# Shaping a minibinder against SlyA

A lone cysteine sits in the middle of a helical patch on SlyA, with a histidine beside it and charged side chains all around. SlyA, a bacterial transcriptional regulator, is our target, and the binder is a 94-residue miniprotein that meets this patch with two helices.

Target sequence: MLLIRKMWLDMKGVIRTARKKINTELEPFDLTGIEGDLLFLLITGSNNLRQEQLAEQLDIGKAVVSRAVDSLESKGYVIRTRHTIDKRAYVISLTDKALKISHCITDIYDNLYNIARTGIADKDFIFVESLLSRISKNLQHNGDNSD

Starting binder: SEELEEYIEFLRVVIKQYKKVIRRKKRWIRSLKRQIREVEREGGETEEGKEELRELRAELREAKEKLRMQKIGLRMSQRDLRRALRRREEEEEQ

This is the structural model for those sequences.
Amino acid sequence: MLLIRKMWLDMKGVIRTARKKINTELEPFDLTGIEGDLLFLLITGSNNLRQEQLAEQLDIGKAVVSRAVDSLESKGYVIRTRHTIDKRAYVISLTDKALKISHCITDIYDNLYNIARTGIADKDFIFVESLLSRISKNLQHNGDNSD
Amino acid sequence: SEELEEYIEFLRVVIKQYKKVIRRKKRWIRSLKRQIREVEREGGETEEGKEELRELRAELREAKEKLRMQKIGLRMSQRDLRRALRRREEEEEQ
Repeated sequence: MLLIRKMWLDMKGVIRTARKKINTELEPFDLTGIEGDLLFLLITGSNNLRQEQLAEQLDIGKAVVSRAVDSLESKGYVIRTRHTIDKRAYVISLTDKALKISHCITDIYDNLYNIARTGIADKDFIFVESLLSRISKNLQHNGDNSD
Repeated sequence: SEELEEYIEFLRVVIKQYKKVIRRKKRWIRSLKRQIREVEREGGETEEGKEELRELRAELREAKEKLRMQKIGLRMSQRDLRRALRRREEEEEQ
């Protein structure tokens, strides 16, 4: 039990430290952490994502995404248009302003990864990922027949 | 104009950040080259060494391509800044 609790605390510390490093690098662009994450997804993934797809991929609430998109739009980084088929949905697209900084934004996340993997073999990361997947499945499958 | 001044300031920030990320990418590329030489010295002929070299060399190619794109971004931002400054000068002559 002490080993698993220590593992939980260490993972929280890794996430907190990574978030701080990213947020510091986003400051020159007047971007919050969530705004940077949204831009990163749009730059590296499919441009023109729906807001609900962004919420799903970032594992955050729809209201949080909506506020971040509003902020990015007001800063000139994105535009919002109605979906051509489902008019109740909005599609989020990058502006020229965002494209100018695209390789700076992606490097913030690339650099974090490079720092984090220093002195660690790729096979060890693959093993950690497989272990986390198994733990996640255990937590989702409660294993009991209790009501 | 106020909008032009804001745009000029944005471009100055962008240029500064590109110079920073370019320096950082160059350091990373040097690190990858050192790792490749180390594996070559210590066992590049083994199957494990050959696989590690393939992975490191692929990563080096990707890093070089990202550096090329960052340099393009810097050059374009510098060009945009020159145009914006000329435009500001023209506004001041009115």

Nothing here is measured in a lab: a model predicts every structure and every outcome. Each variant is built on the current lead, initially the starting binder, and compared with it.

## 1. Q17V, V21Y and W28E

The model predicts greatly impaired binding for this trio of first-helix edits. Val17 keeps glutamine's contacts with the target's Pro28 and Phe29 and adds Cys104. Tyr21 reaches beyond the target's Asp107 to Cys104 and Ile108 and hydrogen-bonds to Glu25, while Glu28 only grazes Asn114, where tryptophan packed.

The binder's Arg24 and Lys25 both lose their salt bridges to Asp107, which may outweigh the added packing. The edits are dropped.

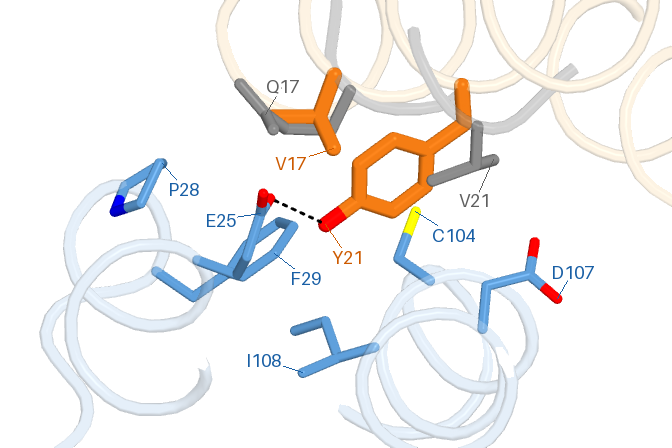
V21Y and Q17V near the target's Glu25, Pro28, Phe29, Cys104, Asp107 and Ile108, with old side chains in gray, new ones in orange and target residues in blue. In every panel, a dashed line is a polar contact in that particular model; the text goes by what most predictions agree on, which may be fewer bonds.

## 2. V13I, E59D and E65R

Judged against the current lead, this variant's predicted hold is neither firmer nor looser. Ile13 packs against the target's Pro28 as valine did. The shorter Asp59 gives up a salt bridge to the target's Arg117, and position 65 makes no lasting contact either way. None is kept.

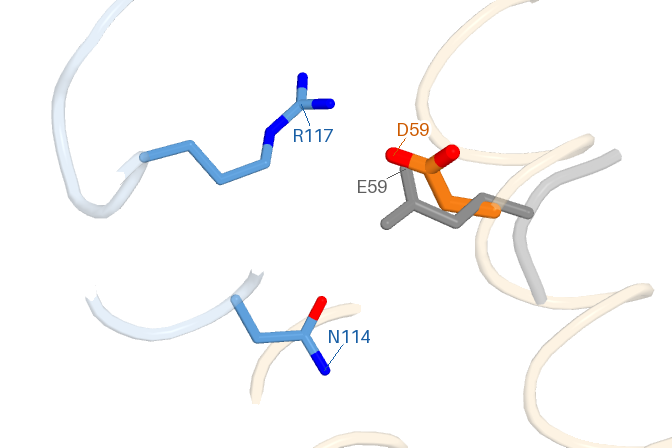
E59D beside the target's Asn114 and Arg117.

## 3. Y7T, V13A and E59Q

This variant is a weaker predicted binder than the current lead, which stays. Thr7 loses tyrosine's contact with the target's Lys100, Ala13 hardly reaches Pro28, and neutral Gln59 cannot form the Arg117 salt bridge. The binder's Phe10 gains packing against the target's Tyr77, but with three contacts fading together, blame is hard to assign.

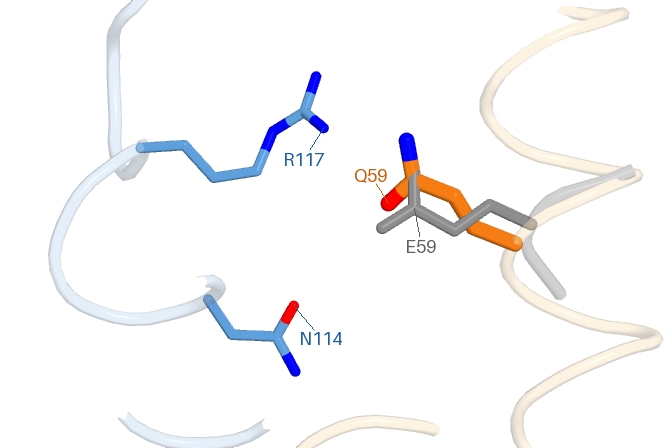
E59Q beside the target's Asn114 and Arg117.

## 4. V21Y, R24S and M69I

Modelled binding is severely impaired, and the edits are discarded. In the lead, Val21 rests on the target's Asp107, Arg24 bridges Glu25 and Asp107, and Met69 lies against His103. The model cannot place the variant reliably, so its new contacts are unknown. Both variants carrying Tyr21 fare badly, though neither tests it alone.

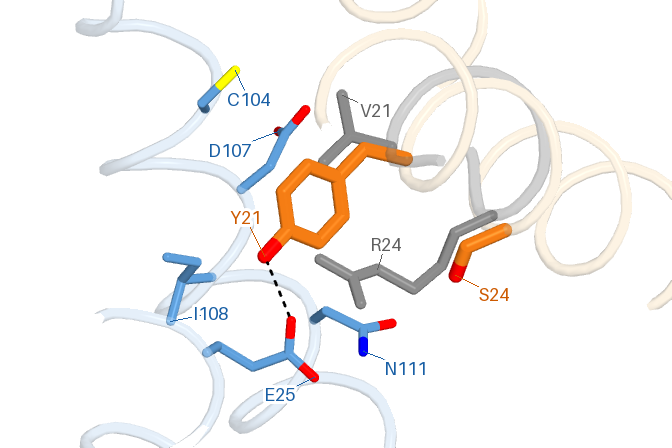
V21Y and R24S with the target's Glu25, Cys104, Asp107, Ile108 and Asn111.

## 5. Y7N

The predicted hold is firmer, and Y7N becomes the current lead. Asn7 abandons tyrosine's packing on the target's Lys100, while the binder's Phe10, one turn along, gains Tyr77. Removing the bulky ring may let Phe10 settle better. Thr7 came with the same exchange in variant 3, so that setback more likely reflects its companion edits.

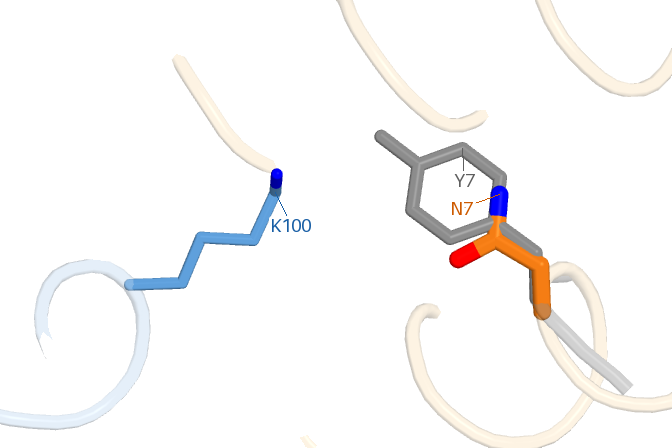
Y7N near the target's Lys100.

## 6. V13I, S31Y and Q70Y

This variant is a stronger predicted binder, and all three edits join Asn7 in the lead. Ile13 now touches the target's Phe29 as well as Pro28. Tyr31 reaches Thr118 in a target loop, where serine made no steady contact.

On the second helix, Tyr70 preserves glutamine's hydrogen bond to Asp107 and packs against both His103 and Asp107, a natural job for a ring tipped with a hydroxyl. The binder's Lys25 also gains a salt bridge to the target's Asp110. No single edit can claim the improvement.

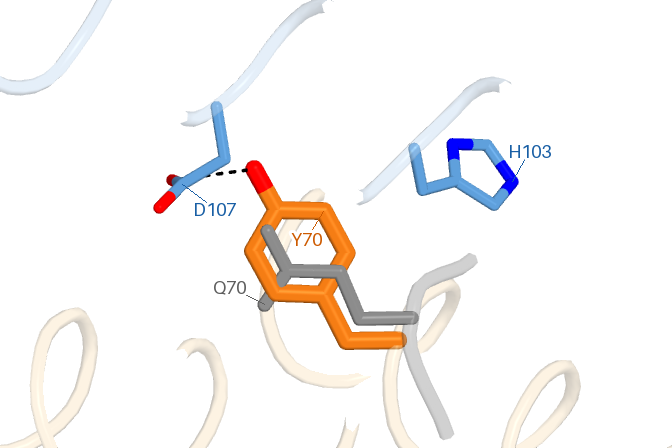
Q70Y beside the target's His103 and Asp107.

## 7. E59K

The model predicts essentially unaltered binding, so Glu59 stays. Lysine replaces the salt bridge to the target's Arg117 with a like-charge encounter, but finds a new partner in Asp122. With both charges nearby on the target, the trade may roughly cancel.

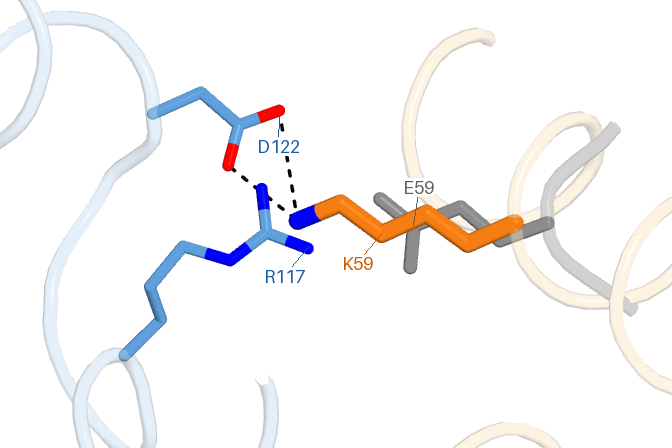
E59K with the target's Arg117 and Asp122.

## 8. R24L

Against the current lead, the predicted hold is far looser. Arginine forms salt bridges with the target's Glu25 and Asp107 and packs on Asn111; leucine makes no lasting contact, and the binder's Lys25 loses Asp110 too. This single edit suggests that the acidic pair needs a long, positive side chain. Arg24 stays.

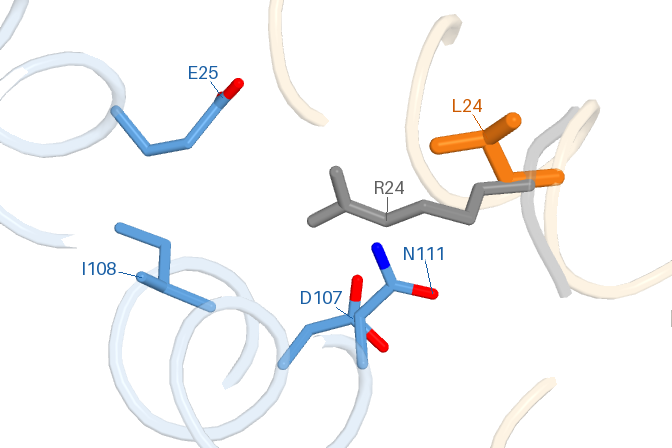
R24L with the target's Glu25, Asp107, Ile108 and Asn111.

## 9. E40K, Q78K and E89A

This variant is predicted to bind about as well as the lead. None of these positions holds a steady target contact before or after, which probably explains why a more positive surface changes little. The edits are left behind.

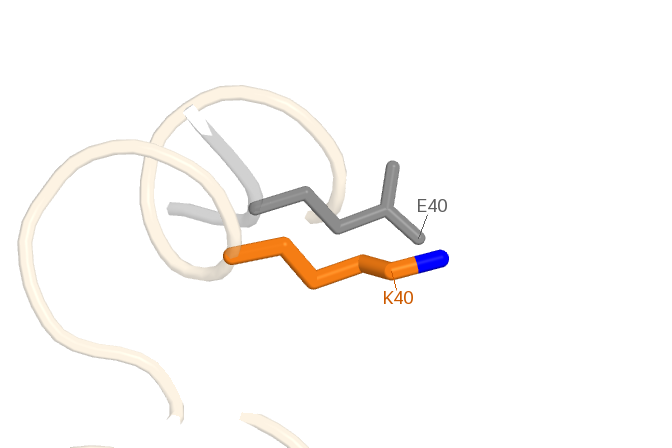
E40K, with no target residue close enough to draw.

## 10. R24F, W28Y and E59R

Predicted binding is badly impaired, and the lead stands. The edits replace the binder's partners for the target's Glu25 and Asp107, Asn114, and Arg117, respectively, and no trustworthy pose emerges. Given R24L, losing the charge at position 24 is a plausible cause, though the other edits may contribute.

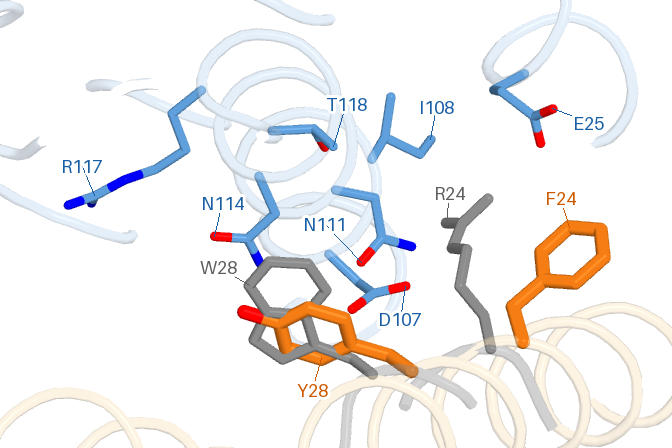
R24F and W28Y with the target's Glu25, Asp107, Ile108, Asn111, Asn114, Arg117 and Thr118.

## 11. K20R

The modelled hold is about as firm as the lead's. Arginine makes the same salt bridge to the target's Glu25 as lysine, so either positive side chain seems to serve. Lys20 remains.

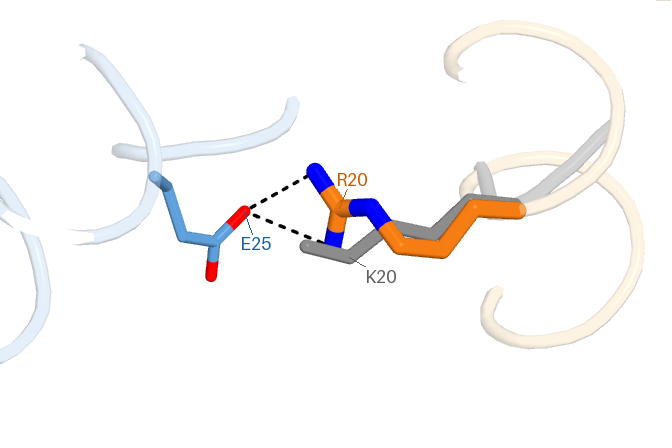
K20R beside the target's Glu25.

## 12. Y18W, Y31H and Y70W

This variant is a much weaker predicted binder and is set aside. In the lead, Tyr18 hydrogen-bonds to the backbone of the target's Lys100 and packs on His103 and Cys104. Tyr70 also lies against His103, and Tyr31 touches Thr118. The variant's pose is too uncertain to read, but two tryptophans could crowd His103, and neither has tyrosine's hydroxyl.

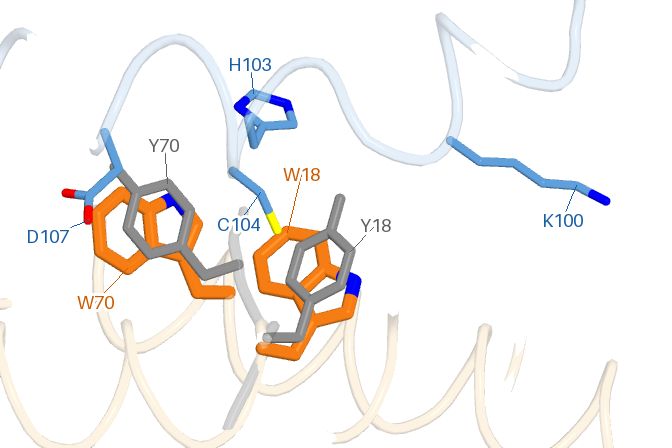
Y18W and Y70W with the target's Lys100, His103, Cys104 and Asp107.

## 13. Y31H

For Y31H alone, the model reports little change in binding, and Tyr31 is retained. Histidine loses the packing on the target's Thr118, so that contact appears dispensable. This points to the tryptophans, singly or together, in variant 12, and hints that Tyr31 was not the main gain in variant 6.

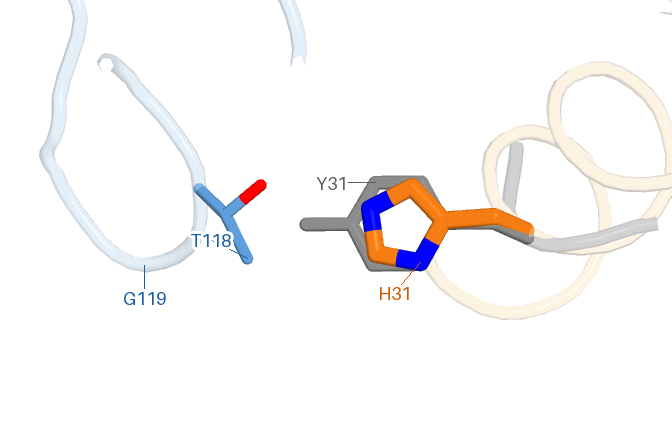
Y31H near the target's Thr118 and Gly119.

## 14. E9K, V21A and E59D

The predicted hold is looser, so the lead is unchanged. Position 9 makes no steady contact with either residue, and Asp59 keeps the Arg117 salt bridge this time. Ala21 still touches the target's Asp107 but loses the Cys104 packing that valine has in the lead, while the binder's Lys25 loses Asp107. The smaller side chain at 21 is the likeliest cause, though it is not isolated.

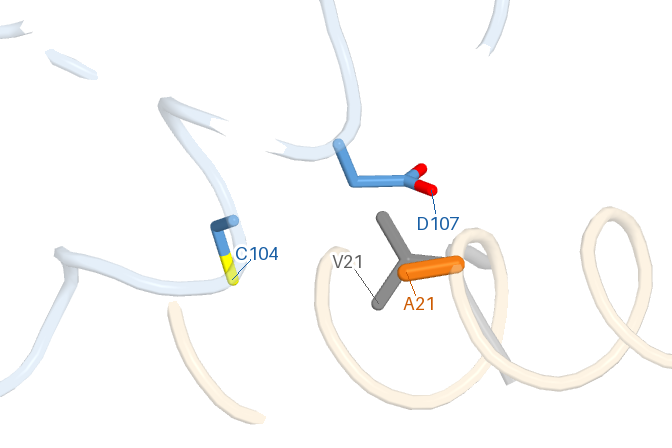
V21A beside the target's Cys104 and Asp107.

## 15. Q17M

The Q17M variant is an equivalent binder in the model. Glutamine packs against the target's Pro28 and Phe29, whereas methionine keeps only Phe29. A more hydrophobic side chain brings no evident benefit, and Gln17 stays.

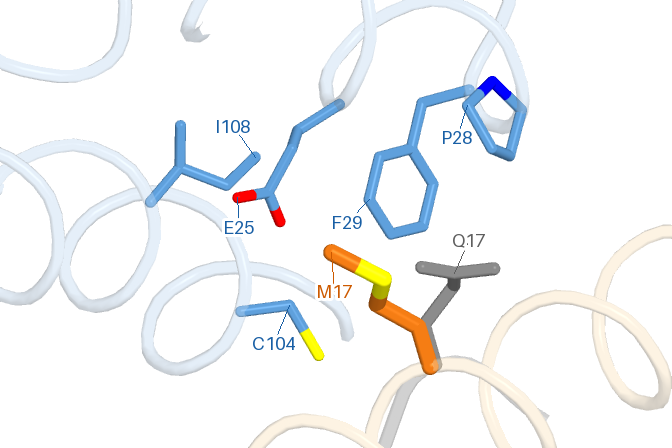
Q17M with the target's Glu25, Pro28, Phe29, Cys104 and Ile108.

## What SlyA wants from a binder

The best design is variant 6, carrying Y7N, V13I, S31Y and Q70Y. It has a confidently modelled interface and is predicted to bind better than the start.

Final binder: SEELEENIEFLRIVIKQYKKVIRRKKRWIRYLKRQIREVEREGGETEEGKEELRELRAELREAKEKLRMYKIGLRMSQRDLRRALRRREEEEEQ

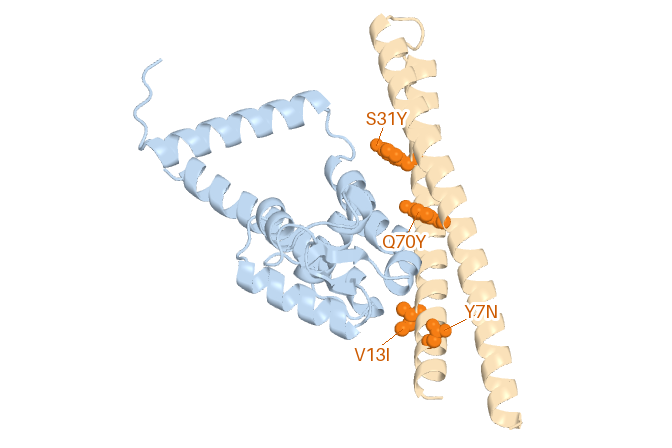
The final complex, with the target in pale blue, the binder in pale orange and side chains that differ from the start as orange spheres.

Above all, the predictions favor positive charge facing the target's acidic residues: arginine at binder position 24 for Glu25 and Asp107, supported by Lys25 and by lysine or arginine at 20.

Around that, they favor fitted packing: valine at 21 against the target's Cys104, tyrosines at 18 and 70 against His103, Ile13 against Pro28 and Phe29, and Phe10 against Tyr77, with asparagine preferred over tyrosine at 7. Much of this rests on grouped edits or modelled contacts alone. Binder positions 17, 31 and 59 tolerate some change.

The clearest thing to avoid is an uncharged residue at 24. With less certainty, the predictions also disfavor tyrosine or alanine at 21 and paired tryptophans at 18 and 70.